Designing a nanobody against a Bacteroidales DUF3575 protein

A leucine on one loop of the target sits where the starting nanobody's CDR2 and CDR3 converge, beside strands rich in aromatic side chains. The target is a DUF3575 domain-containing protein from a Bacteroidales bacterium. All structures and binding effects here are computed, not measured.

Target sequence: MIKRVLTVFVFLSFTSLIASAQQAASNDDKPRRWFVGGNLGLMIGNVTLIDVSPFVGYMLSERFAVGLGATYKYYHIKNYHFDNYQNRYYHFRSHIYGGPVFARYYISRDFFAHSEYEFLRFRNEIYVDNPSDQRYDRQYVTENVHSMFVGGGYRQRFGSGNAFEIMLLWNLNETLNSPYNNPVIRMGFAIGL

Starting nanobody: EVQLQASGGGFVQPGGSLRLSCAASGYTSPYLGVGWFRQAPGKEREFVSAINFIMGGNTYYADSVKGRFTISRDNSKNTVYLQMNSLRAEDTATYYCAPLISYRQVKHTGEIDYWGQGTQVTVSS

Computed backbone of the complex, before any changes:
Amino acid sequence: MIKRVLTVFVFLSFTSLIASAQQAASNDDKPRRWFVGGNLGLMIGNVTLIDVSPFVGYMLSERFAVGLGATYKYYHIKNYHFDNYQNRYYHFRSHIYGGPVFARYYISRDFFAHSEYEFLRFRNEIYVDNPSDQRYDRQYVTENVHSMFVGGGYRQRFGSGNAFEIMLLWNLNETLNSPYNNPVIRMGFAIGL
Amino acid sequence: EVQLQASGGGFVQPGGSLRLSCAASGYTSPYLGVGWFRQAPGKEREFVSAINFIMGGNTYYADSVKGRFTISRDNSKNTVYLQMNSLRAEDTATYYCAPLISYRQVKHTGEIDYWGQGTQVTVSS
């Protein structure tokens, strides 16, 4: 209950900030070809995930768009590693950054096909056993994850130029370290400029 | 350097079960997961299963062992297990566990720098 209330509050706060930015931008009478948006995610518990993924896109035609984005994810696992010298647990932390490039084809006003390549770099904070000093040392390990998504989505339009989006995607390049399991459900929003 | 030691092998009849263990020995370096590999006599070492420590324990299995083998980790003992059920004669091999610092190593075993001692699993009537 409390975790769901916090999640709704964070989303509502971001929604208000974006509405203010849209108010300033919507005074232009020109056809809207640019759009911005983002995906937001928050999970709090034994595993914590925070996902902030803004994007920008451009309509190359009335039905075809391309875009790119930036992604930051924070991933935290409680009680990940046990330190038998001090009889306590360490947590796992990962900072994930990168972004996608994507292409969309709008089959109708509300339905679209979507393809995407995403590059993510993980910076992992881990603890390594040091038996000679009877302790664990904190270290950072990096790795890269490449994902290739295909699928489609639906947008629920509201107001002038705004939409909530839901996508169903399939990652064609599944790897052990991928943060995704197929099928991938992605929720977000877009604002026409 | 990470030295992971596989243990728990043995002789078992077809349809039987074994649980293999993989634990660190000596000094460790960072690793992001553990992979199980096996090598039958005269054959190349092949992937069996892997577990990802970063993504909350995502698991991966070769098609030949899906549904029969289960990989898991006990965080309180820092030990990875491979539960092997419904064993077949074709599962006879020396089993190794290796630290994974890159997920390319699942597909490219030549990039794995250190192989610990293996444990023999023999499935025979």
């Amino acid at each position: 209950m409390i975790k769901r209330v916090l999640t709704v509050f964070v989303f509502l706060s971001f929604t208000s900030l974006i509405a203010s930015a849209q108010q300033a931008a919507s005074n232009d009478d020109k056809p809207r070809r640019w759009f911005v948006g983002g995906n937001l995610g928050l999970m709090i518990g034994n595993v914590t995930l925070i996902d902030v993924s803004p994007f920008v896109g451009y309509m190359l035609s009335e039905r075809f768009a391309v875009g790119l984005g930036a992604t930051y994810k924070y991933y935290h696992i409680k009680n990940y590693h046990f330190d038998n010298y001090q009889n306590r647990y360490y947590h796992f932390r990962s900072h994930i950054y990168g972004g996608p490039v994507f292409a969309r084809y709008y089959i109708s006003r509300d339905f679209f096909a979507h393809s995407e390549y995403e590059f993510l770099r993980f910076r992992n904070e881990i603890y390594v056993d040091n038996p000679s000093d009877q302790r664990y040392d904190r270290q950072y390990v990096t790795e890269n994850v490449h994902s290739m998504f295909v699928g489609g989505g639906y947008r629920q339009r509201f107001g002038s130029g705004n939409a909530f989006e839901i996508m169903l995607l399939w990652n064609l390049n599944e790897t052990l370290n991928s943060p995704y399991n197929n099928p991938v459900i992605r929720m977000g929003f877009a604002i026409g400029l | 350097e990470v030295q992971l030691q596989a243990s728990g092998g043995g002789f078992v009849q077809p349809g039987g079960s074994l649980r293999l263990s993989c634990a660190a020995s000596g000094y460790t370096s960072p690793y992001l997961g553990v992979g199980w590999f096996r090598q039958a006599p005269g054959k190349e070492r092949e992937f069996v299963s892997a577990i990802n420590f970063i993504m909350g324990g995502n698991t991966y299995y070769a098609d030949s062992v899906k549904g029969r083998f289960t990989i898991s980790r006990d965080n309180s003992k820092n030990t990875v297990y491979l539960q092997m059920n419904s064993l077949r004669a074709e599962d006879t091999a020396t089993y190794y566990c290796a630290p994974l610092i890159s997920y390319r190593q699942v597909k490219h075993t030549g990039e794995i720098d250190y192989w610990g001692q293996g444990t023999q699993v023999t499935v025979s009537s």

Numbering runs sequentially along each chain and follows no antibody scheme. Every mutation is made in the nanobody, and each mutant is compared with the working design, the best so far.

Mutant 1. CDR2 isoleucine 54 rests against target Phe92 and Asn124. Should we expect isoleucine 54 to valine to boost binding? Prediction: no, expect little change. Valine reaches the same residues, so the extra methyl group seems dispensable. The starting nanobody remains the working design.

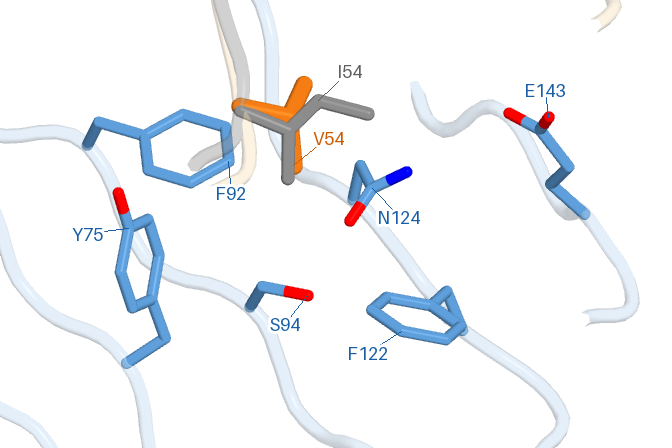
Isoleucine 54 to valine near target Phe92 and Asn124, with the old side chain gray, the new one orange and target residues blue. In every panel, a dashed line is a polar contact in that particular model; the discussion ignores those that don't recur across predictions.

Mutant 2. CDR2 phenylalanine 53 touches target Tyr80, isoleucine 54 meets Phe92 and Asn124, and CDR3 tyrosine 103 lies against Glu143, Leu176 and Asn177. Would phenylalanine 53 to tyrosine, isoleucine 54 to glutamate and tyrosine 103 to asparagine improve the working design? Prediction: no, a setback. No reliable binding geometry emerges. Adding charge beside target Phe92 or removing the ring at 103 could be costly, but neither is tested alone.

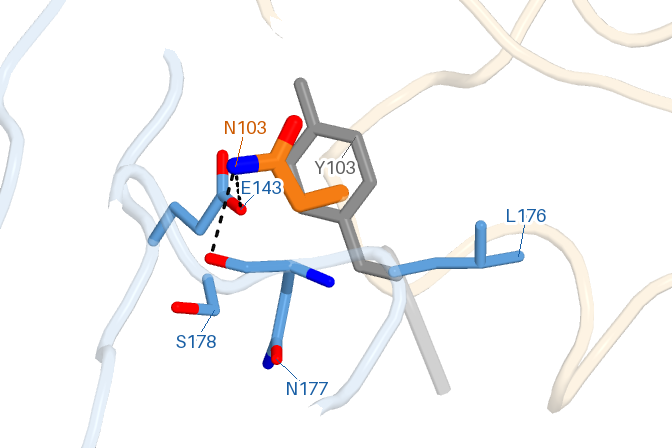
Tyrosine 103 to asparagine, with target Glu143, Leu176 and Asn177.

Mutant 3. In CDR1, tyrosine 31 has no consistent partner and leucine 32 grazes target Asn124, Val141 and Glu143. CDR2 glycine 56 grazes target Tyr75 and Ile77. What happens with tyrosine 31 to aspartate, leucine 32 to phenylalanine and glycine 56 to methionine? Prediction: binding probably deteriorates. The nanobody's placement becomes uncertain, and the sparse original contacts do not explain why.

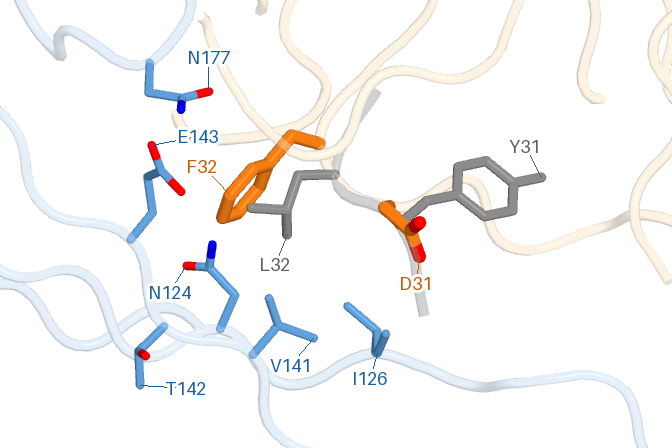
Leucine 32 to phenylalanine and tyrosine 31 to aspartate, with target Asn124, Val141 and Glu143.

Mutant 4. Isoleucine 54 to tryptophan enlarges the side chain facing target Phe92 and Asn124. Keep or toss? Prediction: either, as binding is about the same. Tryptophan contacts target Tyr75, Phe92, Ser94 and Phe122, while nanobody Met55 loses Phe122. The gain and loss may cancel. Isoleucine stays.

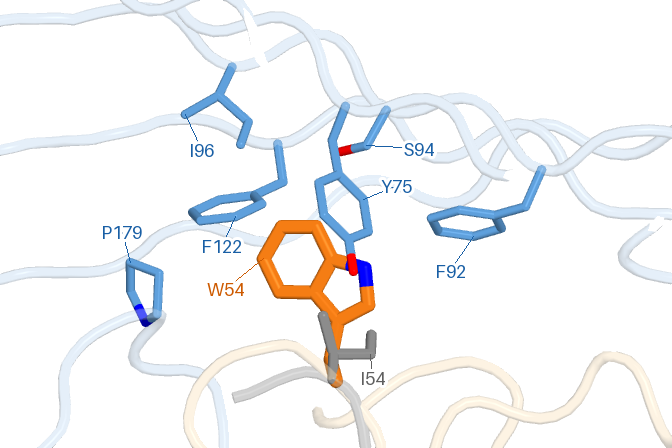
Isoleucine 54 to tryptophan near target Tyr75, Phe92 and Phe122, with the old binder overlaid on the new pose.

Mutant 5. CDR2 asparagine 58 hydrogen-bonds to the backbone of target Ser178. Is asparagine 58 to glutamate deleterious to binding? Prediction: yes, deleterious. The model finds no convincing arrangement for the pair. A longer, negatively charged side chain may sit poorly among the loop's backbone carbonyls.

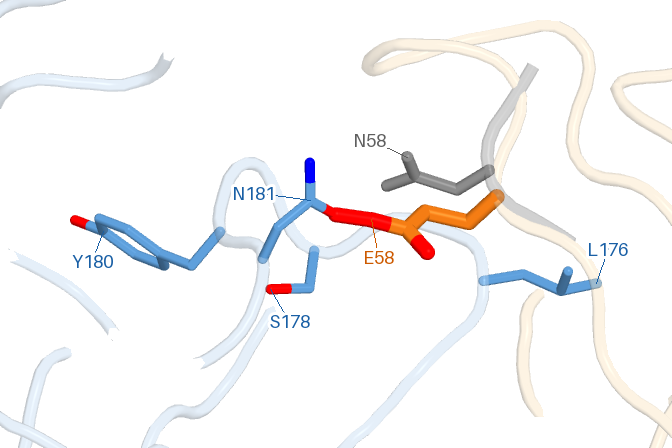
Asparagine 58 to glutamate, with target Leu176, Ser178, Tyr180 and Asn181.

Mutant 6. Glycine 56 only brushes target Tyr75 and Ile77. Could you say whether glycine 56 to leucine is favourable for binding? Prediction: neutral. Leucine leans on target Tyr75 and hydrogen-bonds to it through the backbone. There seems to be room for a side chain, but these contacts bring no clear gain, and glycine stays.

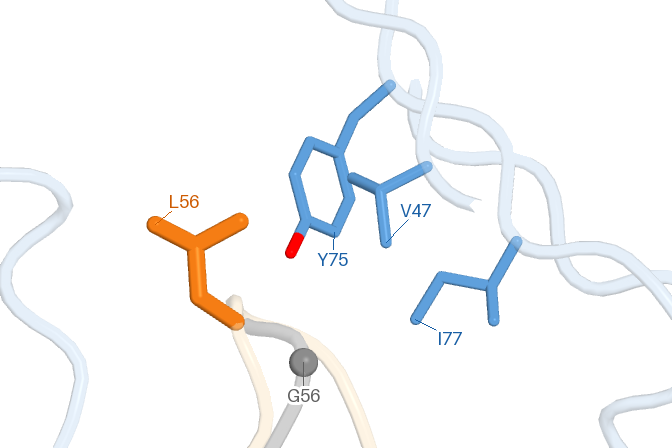
Glycine 56 to leucine, with target Val47, Tyr75 and Ile77.

Mutant 7. Tyrosine 103 lies against target Glu143, Leu176 and Asn177. Should we expect tyrosine 103 to phenylalanine to boost binding? Prediction: yes, a large boost is likely. The ring keeps those neighbours, and its backbone now hydrogen-bonds to Glu143. The nanobody shifts, bringing its Ile101 against target Ile126 and letting its Asn58 bond to target Asn181. Shedding a hydroxyl that is awkward to bury may allow a closer fit. This becomes the working design.

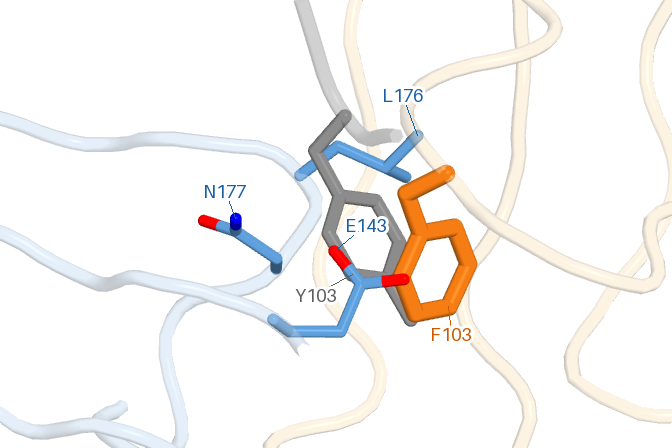
Tyrosine 103 to phenylalanine, with target Glu143, Leu176 and Asn177.

Mutant 8. Leucine 32 now touches target Phe92. In CDR3, isoleucine 101 touches target Ile126 and serine 102 hydrogen-bonds to Glu143. Would leucine 32 to isoleucine, isoleucine 101 to lysine and serine 102 to aspartate improve the working design? Prediction: no, a large setback. The nanobody moves, its Ile32 meets target Val141, and neither new charged residue holds a partner. Lysine plausibly suits a greasy patch badly and aspartate may repel Glu143, though their effects cannot be separated.

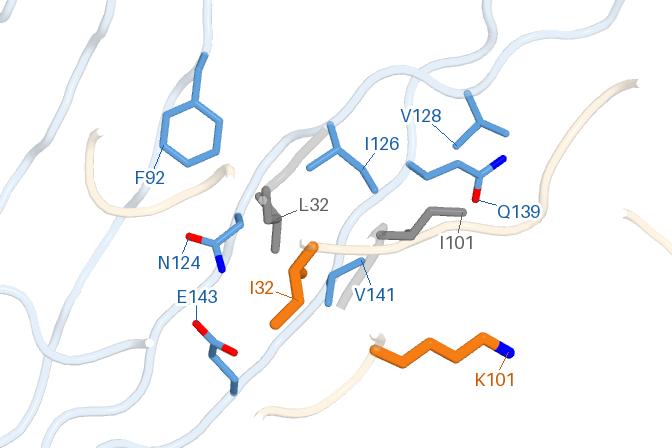
Leucine 32 to isoleucine and isoleucine 101 to lysine, with target Phe92, Ile126 and Val141.

Mutant 9. In CDR2, alanine 50 touches target Leu176, asparagine 52 bonds to that leucine's backbone, and phenylalanine 53 now only skims target Tyr80. What happens with alanine 50 to isoleucine, asparagine 52 to tyrosine and phenylalanine 53 to isoleucine? Prediction: binding probably deteriorates sharply. The complex cannot be modelled with confidence. Crowding around Leu176 and loss of the asparagine's bond are possible causes.

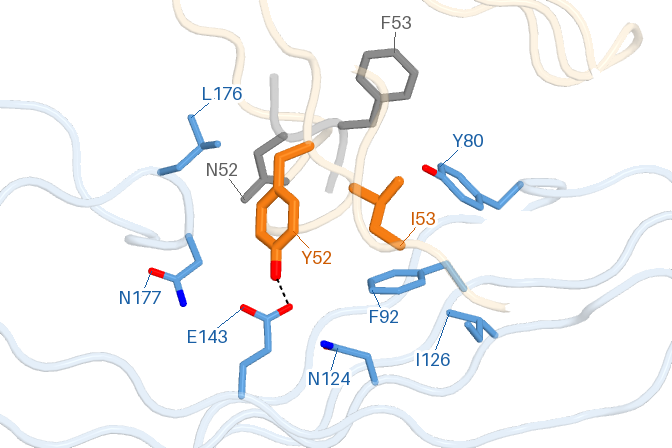
Asparagine 52 to tyrosine and phenylalanine 53 to isoleucine, with target Tyr80, Leu176 and Asn177.

Mutant 10. Isoleucine 101 to valine trims the side chain resting on target Ile126. Keep or toss? Prediction: toss, as binding worsens. Valine still reaches Ile126, but nanobody Asn58 loses its bond to target Asn181. The fuller side chain may help hold the whole nanobody in position.

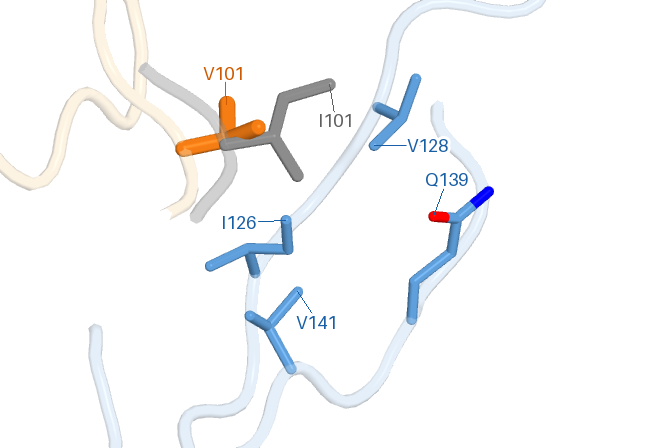
Isoleucine 101 to valine, with target Ile126, Val128 and Val141.

Mutant 11. Serine 102 hydrogen-bonds to target Glu143. Is serine 102 to arginine deleterious to binding? Prediction: yes, deleterious. Arginine lies along target Val141 and Glu143 without forming a salt bridge, and nanobody Ile54 loses a backbone bond to target Tyr75. A small, well-placed hydroxyl seems more useful here than an opposite charge.

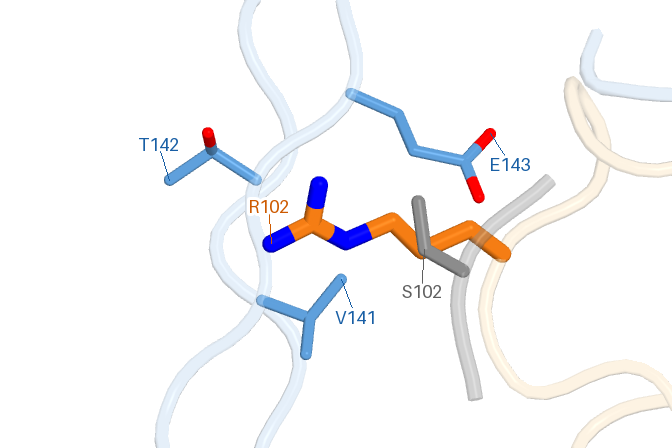
Serine 102 to arginine, with target Val141, Thr142 and Glu143.

Mutant 12. CDR1 glycine 26 has no lasting contact, phenylalanine 53 skims target Tyr80, and the backbone of glycine 56 bonds to target Asn181. Are glycine 26 to tryptophan, phenylalanine 53 to tyrosine and glycine 56 to serine favourable together? Prediction: yes, favourable. Serine keeps the Asn181 bond, adds one to the backbone of target Ser178 and touches Pro179. Nanobody Asn58 trades target Asn181 for the Thr175 backbone. The new rings add no contacts, making serine the likeliest contributor, though it is not tested alone. All three mutations enter the working design.

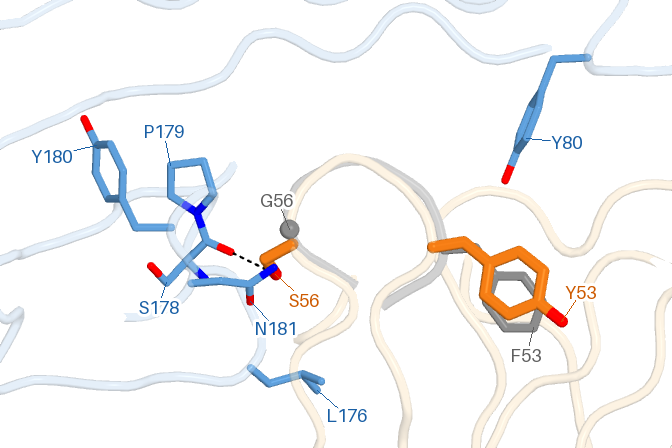
Glycine 56 to serine and phenylalanine 53 to tyrosine, with target Tyr80, Ser178, Pro179 and Asn181.

Mutant 13. Asparagine 58 now bonds to the backbone of target Thr175 and Ser178 and touches Leu176. Should we expect asparagine 58 to leucine to boost binding? Prediction: no, expect little change. Leucine settles against target Glu174, and nanobody Glu1 picks up target Pro131. The hydrogen bonds thus appear replaceable, suggesting that glutamate's earlier trouble lay in its charge or length. Asparagine stays.

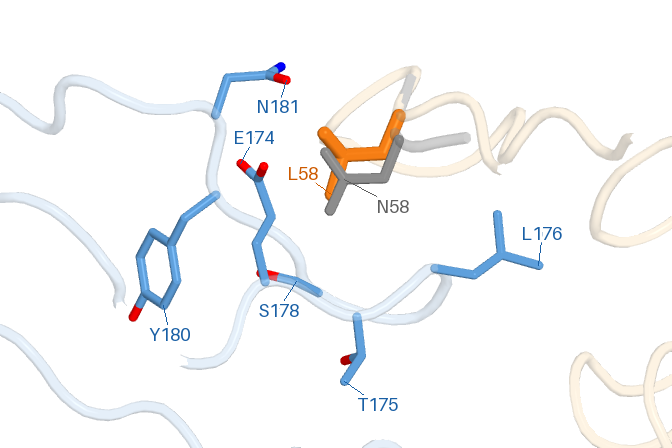
Asparagine 58 to leucine, with target Glu174, Thr175, Leu176 and Ser178.

Mutant 14. Serine 56 bonds to target Ser178 and Asn181 and touches Pro179. Would serine 56 to asparagine improve the working design? Prediction: no, a setback. Asparagine bonds to the Pro179 backbone and rests against Asn181, giving up serine's bonds. Since leucine was tolerated in an earlier pose, hydrogen-bond geometry is a likelier cause than size alone.

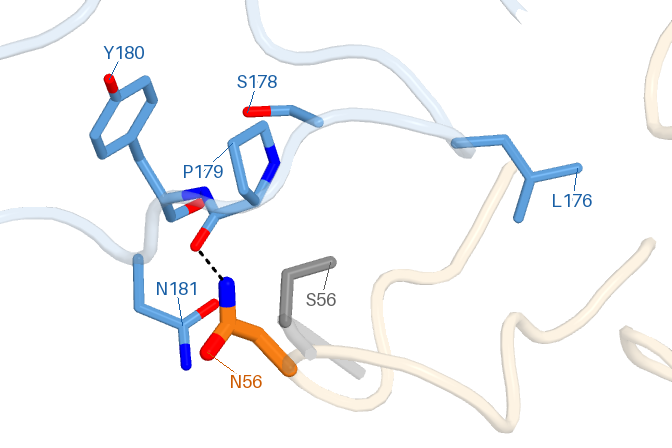
Serine 56 to asparagine, with target Ser178, Pro179 and Asn181.

Mutant 15. Asparagine 52 bonds to the backbone of target Leu176, tyrosine 53 brushes Tyr80, and serine 102 bonds to Glu143. What happens with asparagine 52 to serine, tyrosine 53 to isoleucine and serine 102 to aspartate? Prediction: binding probably deteriorates greatly. No trustworthy placement is found. Polar anchors in both CDR2 and CDR3 are altered at once, which may explain the decline without singling out a mutation.

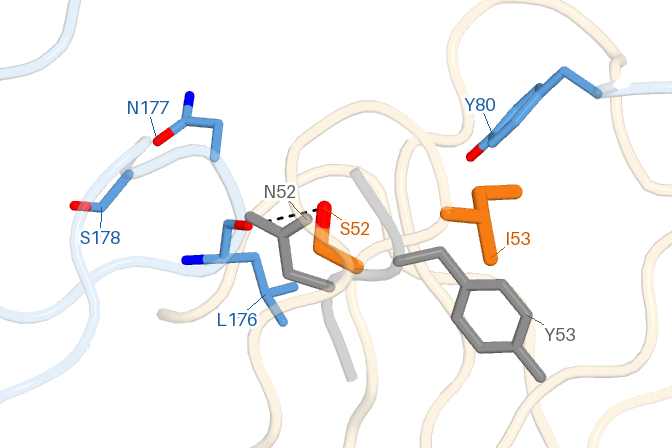
Asparagine 52 to serine and tyrosine 53 to isoleucine, with target Tyr80, Leu176 and Asn177.

Mutant 16. CDR1 tyrosine 27 rests on target Phe82. In CDR3, isoleucine 101 meets target Ile126 and Val128, and tyrosine 114 grazes Asp129 and Pro131. Keep or toss tyrosine 27 to phenylalanine, isoleucine 101 to lysine and tyrosine 114 to proline? Prediction: toss, as binding worsens greatly. How this mutant would sit is unclear. Lysine again faces a hydrophobic patch, and proline could distort the base of CDR3, but both explanations are tentative.

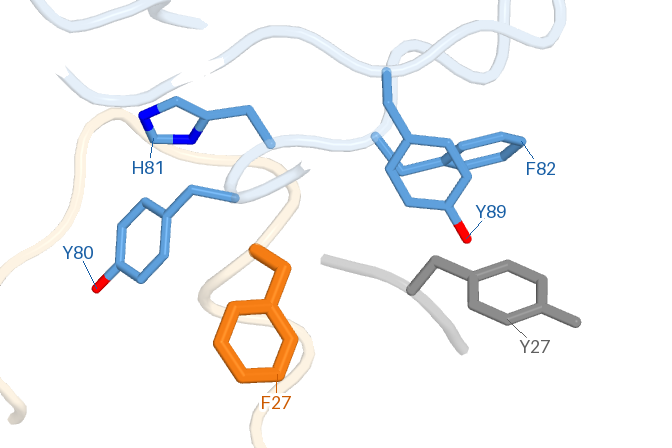
Tyrosine 27 to phenylalanine near target Tyr80, His81 and Phe82, with the mutant overlaid on the earlier design's pose.

Mutant 17. CDR2 glycine 57 makes no persistent contact with the target. Is glycine 57 to aspartate deleterious to binding? Prediction: no, it is advantageous. Aspartate hydrogen-bonds to target Asn181 through both backbone and side chain. Nanobody Asn58 regains its bond to that residue, while nanobody Ser56 loses its own. The carboxylate probably makes a good acceptor for the target's amide. This becomes the working design.

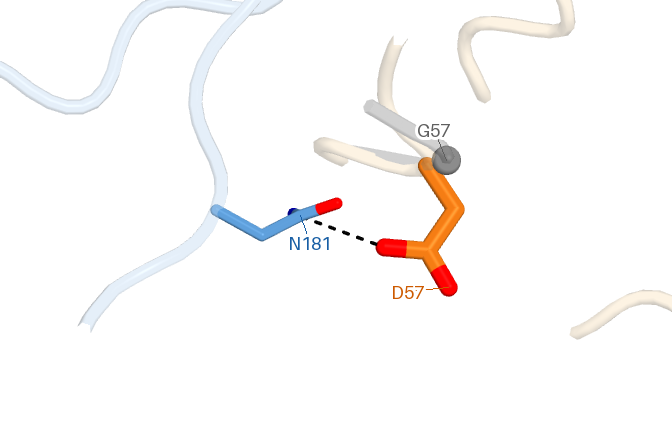
Glycine 57 to aspartate, with target Asn181.

That last mutant is the best overall, with a confidently modelled interface and predicted binding far better than at the start. It carries glycine 26 to tryptophan, phenylalanine 53 to tyrosine, glycine 56 to serine, glycine 57 to aspartate and tyrosine 103 to phenylalanine.

Final nanobody: EVQLQASGGGFVQPGGSLRLSCAASWYTSPYLGVGWFRQAPGKEREFVSAINYIMSDNTYYADSVKGRFTISRDNSKNTVYLQMNSLRAEDTATYYCAPLISFRQVKHTGEIDYWGQGTQVTVSS

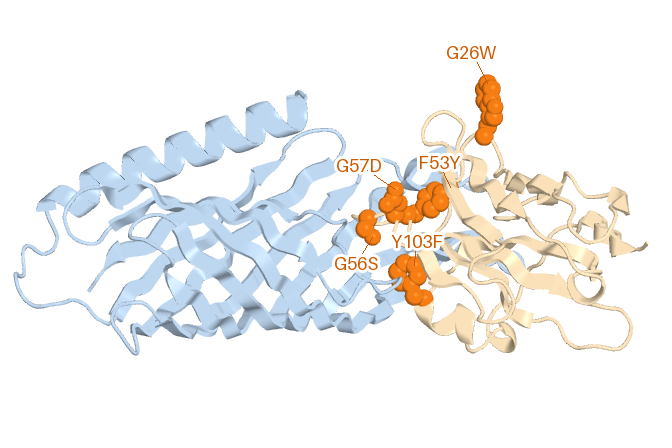
The whole final complex, with the target pale blue, the binder pale orange and side chains that differ from the start as orange spheres.

What does this target want from a binder? In CDR3, the predictions favour phenylalanine at 103 against target Leu176 and Asn177, serine at 102 for target Glu143, and isoleucine at 101 over target Ile126 and Val128.

Along the target loop from Thr175 to Asn181, they favour compact hydrogen-bonding residues: serine at 56, aspartate at 57 and, less directly tested, the original asparagine at 52. Position 58 accepts asparagine or leucine. Position 54 tolerates hydrophobic side chains of varied size beside target Phe92. Nanobody Met55 and the CDR1 contacts with target Tyr80 to Phe82 also carry the modelled interface, though their individual worth is untested.

The predictions argue against glutamate at 58, asparagine at 56, valine at 101 and arginine at 102. Lysine at 101, aspartate at 102 and replacements at 52 are also suspect, but appear only in combination with other mutations.